Designing a nanobody against UPF0102 protein ENN72_02145

The target is UPF0102 protein ENN72_02145, from a Bacillota bacterium.

Target sequence: MSSNREIGAHAENKAAEYLKQKGYHILEQNFRTPLGEIDIIAKNKRDIVFCEVKYRKGVKAPSLEMINKDKQKKIIKAAYAYIKKNEHKWKKPYDFRFDALGLSDREVIHIEGAFYEC

Starting nanobody: QVQLQESGGGLVQAGGSLRLSCAASGTTSDPPIMGWYRQAPGKERELVASIVSERARSYADSVKGRFTISRDNAKNTVYLQMNSLKPEDTAVYYCAVGGRDLAGYRSIYPYWGQGTQVTVSS

Co-folded model of the target and the binder:
């Protein structure tokens, strides 16, 4: 059977392809910091989107309310690190948001603005 | 020690506008992360808008397109321009401040103002 890392990489590649089909440009996958990590970072004309990817084998995509508060804080901290690292390259301001993508073998569920800092 | 002074709240009719401001003093050497949160009675405090830098902002879906966050870096002052106000925007609005270096922080925003009331009548 595939390792959890192999399964996670497959799901992330499918999520990235979904986002590309929706018109996003993928900026980075698997962005890691000591404080947290982000599965996919993408942008469109106005927004930079920090995406968490969840995968469940089978027909139905996983429930997205399962991103607990501790995980949300880690993603937010990693997002701020990404912004600090890269903002000098941006020619204009961006709005940013945190999305969730749930994938199965058959479907994709995309929740825009799935959480925000609190 | 960081101190926060909010102003600009009040009573306004639906469809109207208000501009909130928040001055931070006792500042750090770096531009801080600043944001606006709100809390209606019986509800949890929620993000309205944040400004992480001159080039990075975030908005709650419920206010996107109607509210604009901005910052005067020289004065460490953040503003919230609130247009097309709705009765559901009624809340106490809080200014929050944090550092861009989050190592060691338990909260992204360790410093909070006392709040300013915004009331939107129908």
């Amino acid at each position: 059977m595939s390792s959890n890392r192999e399964i996670g990489a497959h799901a992330e590649n499918k999520a990235a392809e979904y986002l590309k089909q929706k018109g996003y440009h993928i900026l980075e996958q698997n962005f890691r910091t000591p404080l947290g990590e982000i599965d996919i970072i993408a942008k469109n004309k106005r927004d930079i989107v920090f995406c968490e990817v969840k995968y469940r084998k089978g027909v139905k995509a996983p429930s997205l309310e399962m991103i607990n508060k501790d995980k949300q804080k880690k993603i937010i901290k990693a997002a701020y690190a990404y912004i600090k690292k890269n903002e000098h390259k941006w020619k204009k301001p961006y709005d940013f948001r945190f999305d969730a993508l749930g994938l199965s073998d058959r479907e994709v569920i995309h929740i825009e603005g799935a959480f925000y800092e609190c | 020690q960081v101190q926060l002074q909010e102003s600009g709240g009040g009573l306004v009719q639906a469809g109207g506008s208000l501009r909130l401001s928040c001055a931070a003093s006792g500042t750090t050497s770096d531009p801080p992360i600043m944001g606006w949160y709100r809390q209606a009675p019986g509800k949890e405090r929620e993000l309205v808008a944040s400004i992480v830098s001159e080039r990075a902002r975030s908005y709650a879906d419920s206010v996107k397109g109607r509210f604009t966050i901005s910052r005067d870096n020289a004065k460490n002052t953040v503003y919230l321009q609130m247009n097309s106000l709705k009765p559901e925007d009624t809340a106490v609005y809080y200014c929050a401040v944090g550092g861009r270096d989050l190592a060691g922080y338990r909260s992204i925003y360790p410093y909070w103002g006392q709040g300013t009331q915004v009331t939107v009548s129908s």

The site on the target combines a helix bearing Tyr80, Ile83 and Glu87, a loop from Trp90 to Pro93, a strand from Tyr94 to Phe98, and the tail around Tyr116. The nanobody, numbered sequentially along its chain, meets it mainly through CDR2, with help from CDR1, CDR3 and the framework.

All structures and binding outcomes here come from prediction, not from laboratory measurement. Each candidate is made from, and compared with, the working design, meaning the best one so far.

1. Problem: What is the predicted effect of R55L, in CDR2, on binding? Solution: Neutral. The binder's Arg55 lies against the target's Glu87 and Trp90 and hydrogen-bonds to the Trp90 backbone. Leucine gives up that bond and Glu87, but rests on Trp90, Lys92 and Pro93 and keeps the backbone pairing with Tyr94. Nonpolar contact seems to offset the loss, and the working design stays.

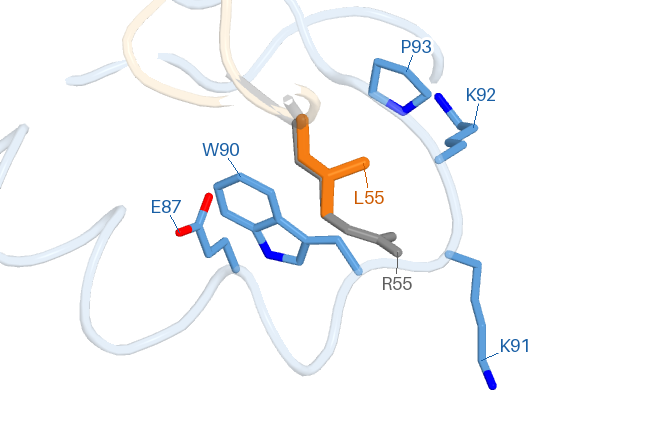
R55L beside target Glu87 and Trp90 to Pro93, with the old side chain gray, the new one orange and target residues blue. In every panel, a dashed line is a polar contact in that particular model; a bond that most other predictions lack is treated as absent in the text.

2. Problem: How is predicted binding affected by A56Y, in CDR2? Solution: Very negatively, so the edit is discarded. The binder's Ala56 nestles against the target's Ile83 and Phe96, whereas with tyrosine the nanobody cannot be placed reliably. A methyl group suits this hydrophobic spot, which probably has no room for a ring.

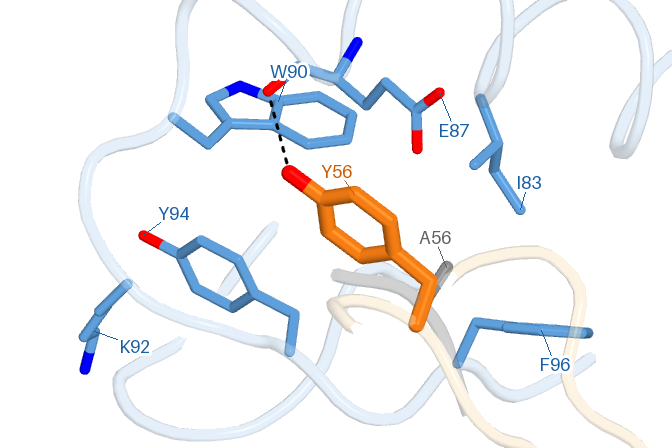
A56Y among target Ile83, Trp90, Tyr94 and Phe96.

3. Problem: Would dropping L102D, in CDR3, from the panel mean missing a better binder? Solution: Yes, keep it; it is predicted to bind better and becomes the working design. The binder's Leu102 leans on the target's Lys77 and Tyr80, while aspartate only grazes Lys84. The contacts do not explain the gain, though a negative charge may suit this lysine-rich helix.

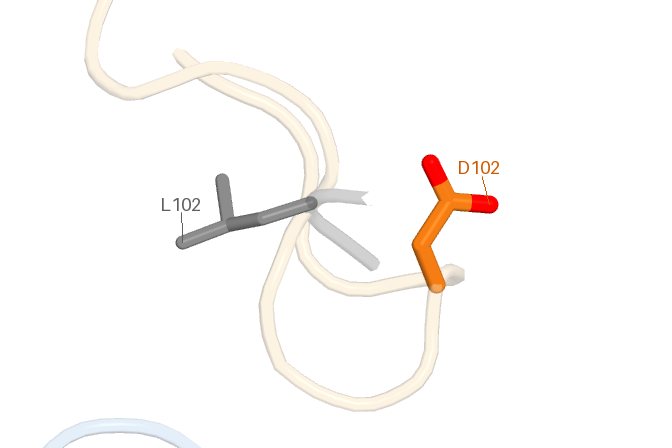
L102D, with the old binder laid onto the new pose and no target residue close enough to draw.

4. Problem: What is the computed effect of R55G and R57T in CDR2, with Y105P in CDR3? Solution: Strongly negative, and none is kept. In the working design, the binder's Arg55 contacts the target's Glu87 and Trp90, and Tyr105 rests on Tyr80. Arg57 pairs its backbone with the target's Tyr94 and Phe96 and forms a salt bridge with Asp95. The candidate has no dependable pose. Losing three large side chains could explain that, but no single edit can be blamed.

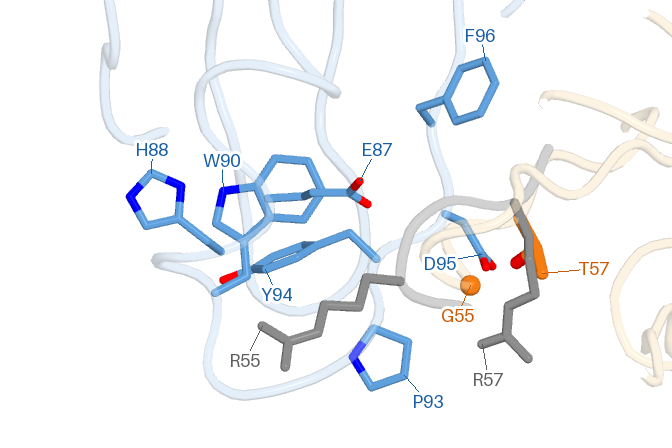
R55G and R57T laid onto the earlier pose, near target Glu87, Trp90 and Tyr94 to Phe96.

5. Problem: How does modelled binding respond to Y105R, I108N and Y109N, all in CDR3? Solution: Negatively, so the working design stands. The binder's Tyr105 packs against the target's Tyr80, Ile108 brushes the helix and tail, and Tyr109 brushes Glu117. None of the replacements holds a lasting contact. Lost packing, or an added positive charge near the helix's lysines, may be responsible.

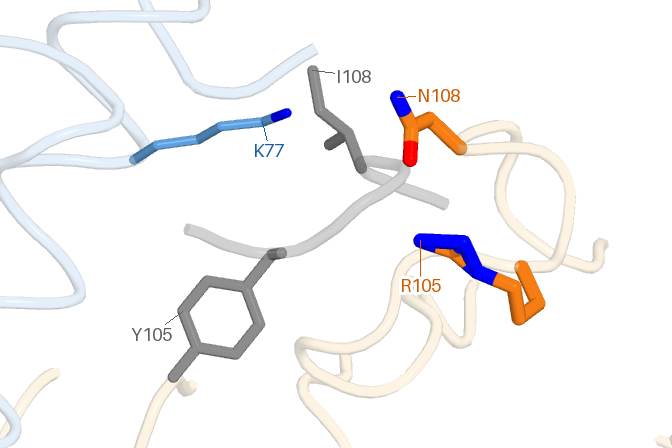
Y105R and I108N near target Lys77, with the old binder laid onto the new pose.

6. Problem: Now that the binder carries Asp102, would skipping R55L mean missing an improvement? Solution: No, predicted binding is about the same, and the edit is left out. Leucine loses arginine's hydrogen bonds to the backbone of the target's Glu87 and Trp90, but still touches both and adds Pro93. Those bonds again appear replaceable.

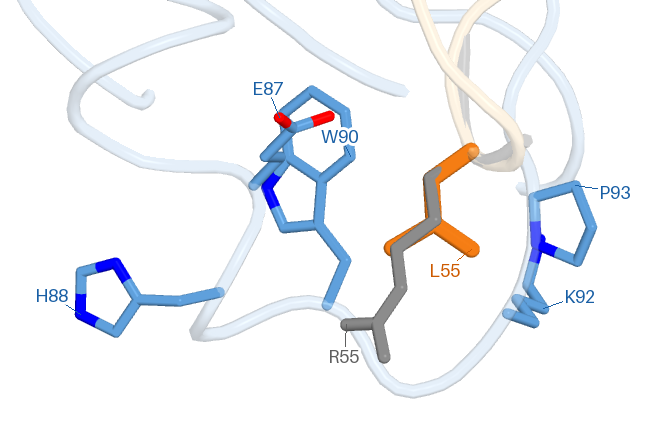
R55L beside target Glu87, Trp90, Lys92 and Pro93.

7. Problem: What do D102N and Y105D, in CDR3, do to predicted binding? Solution: Little, and neither is kept. The binder's Asn102 loses the faint touch on the target's Lys84, and Asp105 trades packing on Tyr80 for a backbone hydrogen bond to Lys73. The binder's Val52 also gains contact with the target's Ile83. The negative charge moves within CDR3 rather than disappearing, which may explain the even result.

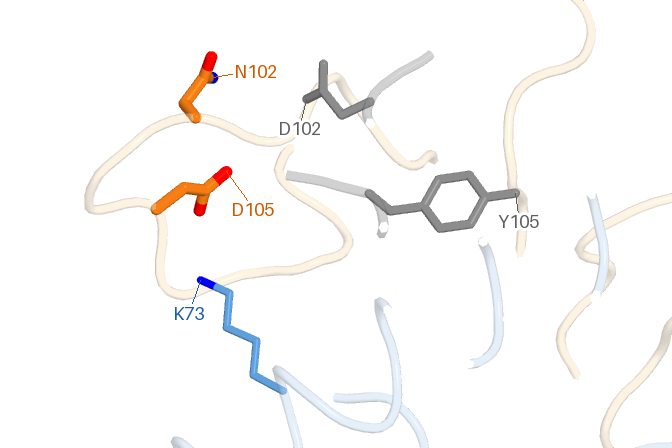
Y105D and D102N near target Lys73, with the old binder laid onto the new pose.

8. Problem: How is predicted binding affected by R55L and S58F in CDR2, with I108N in CDR3? Solution: Positively, and all three enter the working design. The binder's Ser58 touches only the target's Phe96, hydrogen-bonding to its backbone. Phenylalanine reaches Tyr80, Ile83, Phe96, Arg97 and Phe98, bridging helix and strand across a largely hydrophobic patch. The binder's Leu55 sits on the target's Trp90, Lys92 and Pro93, while Asn108 loses isoleucine's light contacts. Elsewhere, a hydrogen bond from binder Ser50 to target Glu117 disappears. Since R55L alone is neutral, the new ring is a plausible source of the gain, though this candidate does not isolate it.

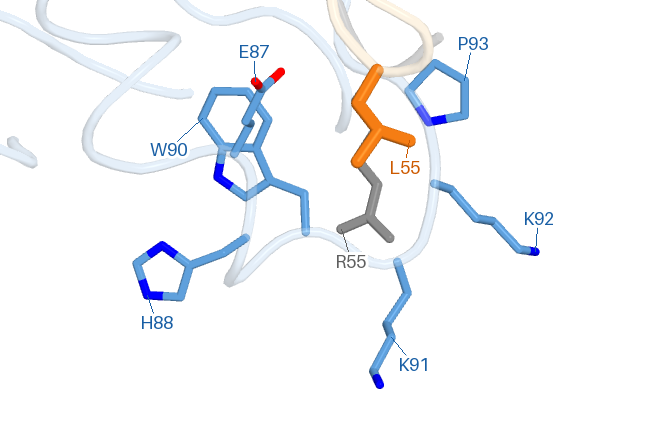
R55L beside target Glu87, His88 and Trp90 to Pro93.

9. Problem: Would passing over A56V and R57H in CDR2, with Y105L in CDR3, mean missing a better binder? Solution: No, drop them; predicted binding declines sharply. The binder's Ala56 on the target's Ile83 and Phe96, Arg57 along the strand and Tyr105 on Tyr80 give way to a complex with no trustworthy arrangement. Crowding at position 56 would fit the A56Y result, but losing the salt bridge to the target's Asp95 could also matter.

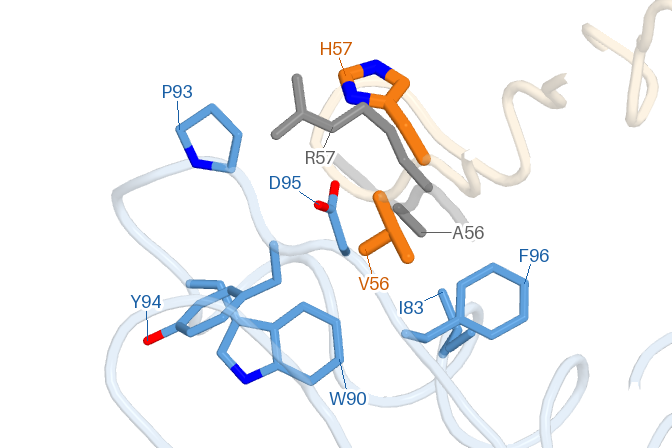
A56V and R57H near target Ile83 and Pro93 to Phe96.

10. Problem: What is the predicted effect of L55F and Y59F, in CDR2? Solution: Positive, and both join the working design. The binder's Phe55 retains leucine's contacts with the target's Trp90, Lys92 and Pro93 and adds Glu87 and Lys91. Phe59, like tyrosine, lies on the target's Asp95 and makes a backbone hydrogen bond to Tyr116, while the binder's Arg57 now touches Pro93. A broad ring may cover the target loop better, although the two edits are not tested separately.

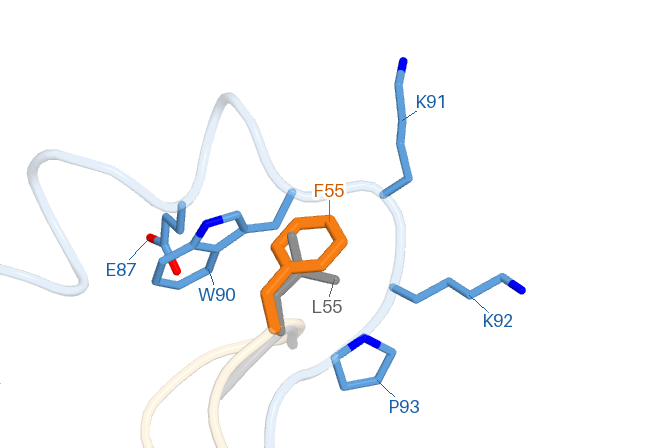
L55F against target Glu87 and Trp90 to Pro93.

11. Problem: How is computed binding affected by F58M, in CDR2? Solution: Negatively, so phenylalanine stays. Methionine still touches the target's Phe96 and Phe98 but lets go of Tyr80, Ile83 and Arg97, and the binder's Phe55 loses the target's Lys91. This single edit suggests that being hydrophobic is not enough here, and that the ring's breadth matters.

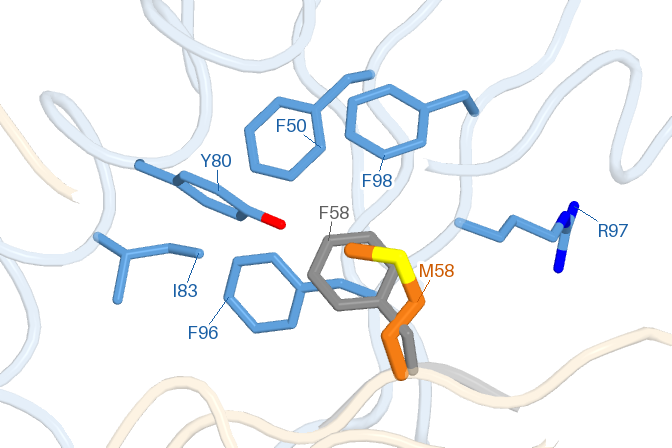
F58M near target Tyr80, Ile83 and Phe96 to Phe98.

12. Problem: Would leaving out F58L mean missing a better binder? Solution: No, drop it; predicted binding falls steeply. Leucine also keeps only the target's Phe96 and Phe98, so it no longer links the strand to the helix, and the binder's Phe55 again loses the target's Lys91. The contacts do not show why leucine fares worse than methionine.

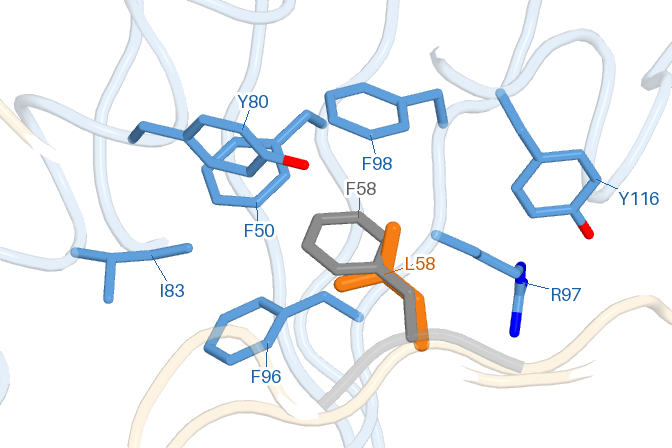
F58L near target Tyr80, Ile83 and Phe96 to Phe98.

13. Problem: What is the modelled effect of F55M in CDR2 with R100W in CDR3? Solution: Neutral, and the working design is unchanged. Methionine keeps most of the contacts with the target's loop, missing only Pro93. Tryptophan removes a positive charge near the target's Lys84 and packs against Lys84 and Tyr80. CDR3 picks up other contacts, but the binder's Phe58 loses the target's Tyr80, and framework Tyr37 loses its hydrogen bond to the target's Glu117. Gains and losses may cancel.

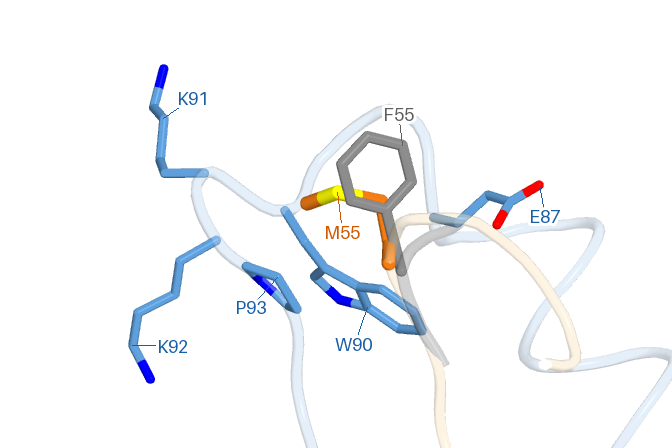
F55M against target Glu87 and Trp90 to Pro93.

14. Problem: How does predicted binding respond to A56N and F58L in CDR2, with Y109M in CDR3? Solution: Very negatively, and all are discarded. No reliable pose emerges. The edits replace the binder's Ala56 and Phe58, which both touch the target's Ile83 and Phe96, and Tyr109, which only skims Glu117. F58L is already very costly alone, so the share of the other two is unknown.

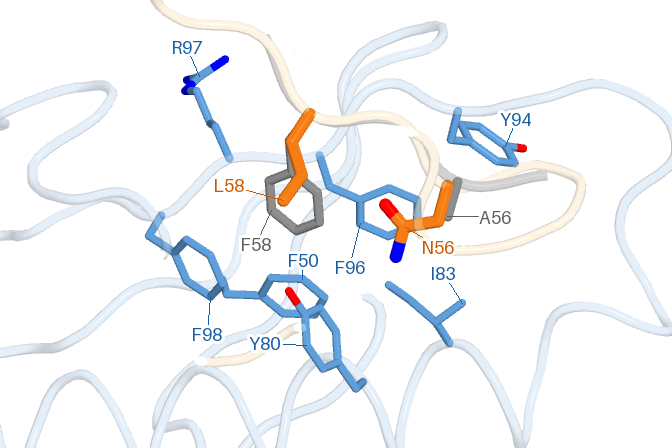
F58L and A56N laid onto the earlier pose, near target Tyr80, Ile83 and Phe96 to Phe98.

15. Problem: Would dropping E54S, in CDR2, mean missing a better binder? Solution: No, it is predicted to bind about the same and is not kept. Glutamate and serine both merely graze the target's Pro93, so the charge at this peripheral position seems unimportant.

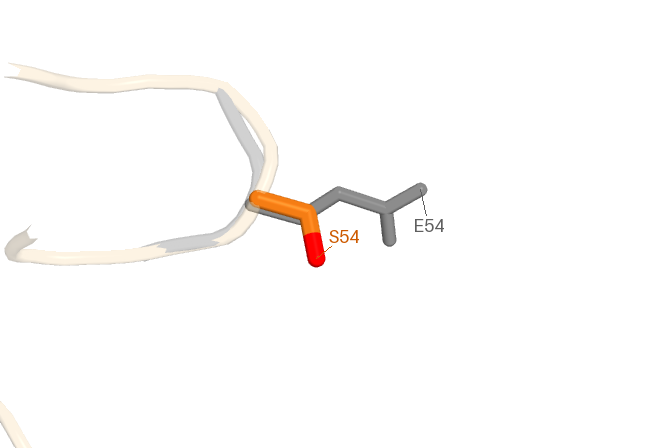
E54S, with no target residue close enough to draw.

16. Problem: What is the predicted effect of F55Y, in CDR2? Solution: Neutral, so phenylalanine remains. Tyrosine covers the same target residues, Glu87 and Trp90 to Pro93, and keeps the backbone pairing with Tyr94. The binder's Ser107 gains a hydrogen bond to the target's Glu117 without evident benefit. The extra hydroxyl appears to be simply tolerated.

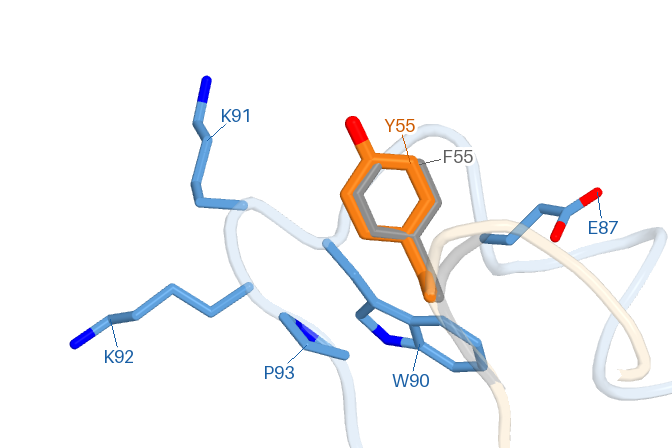
F55Y against target Glu87 and Trp90 to Pro93.

17. Problem: How is predicted binding affected by F55P in CDR2 with Y105W in CDR3? Solution: Negatively, and neither is kept. Proline holds on to the target's Glu87, Trp90 and Tyr94 but loses Lys91, Lys92 and Pro93. Trp105 stays on the target's Tyr80 while exchanging Ala81 and Lys84 for Leu35 and Lys77. Reduced coverage of the loop is a plausible cause, though either edit could contribute.

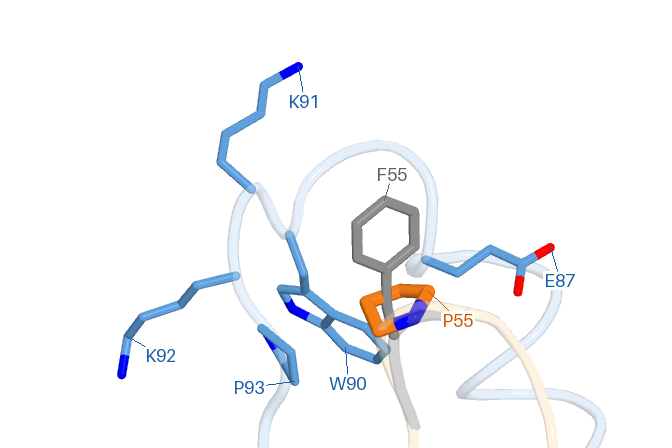
F55P beside target Glu87 and Trp90 to Pro93.

The best design is candidate 10, which differs from the start by R55F, S58F, Y59F, L102D and I108N. It is predicted to bind far better than the starting nanobody, and its interface is modelled with confidence.

Final sequence: QVQLQESGGGLVQAGGSLRLSCAASGTTSDPPIMGWYRQAPGKERELVASIVSEFARFFADSVKGRFTISRDNAKNTVYLQMNSLKPEDTAVYYCAVGGRDDAGYRSNYPYWGQGTQVTVSS

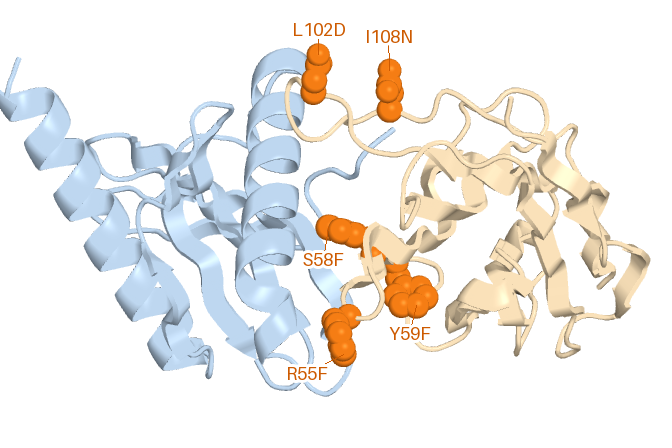
The whole final complex, with the target pale blue, the binder pale orange and the side chains that differ from the start as orange spheres.

Against this target, the predictions favor a CDR2 that pairs its backbone with the target's Tyr94 and Phe96 and fills the space between strand and helix. The clearest preference is for phenylalanine at binder position 58, spanning the target's Tyr80, Ile83, Phe96 and Phe98. Beside it they favor a small alanine at 56 and a large side chain at 55, where phenylalanine and tyrosine cover the target's Trp90 loop equally well. Binder Arg57 is worth retaining, although it is replaced only alongside other edits. In CDR3, aspartate is preferred to leucine at 102, near the lysine-rich helix, while position 54 in CDR2 seems permissive.

The predictions argue against methionine and especially leucine at binder position 58, and against tyrosine at 56. Valine or asparagine at 56 and glycine or proline at 55 also call for caution, though that evidence comes only from combined edits.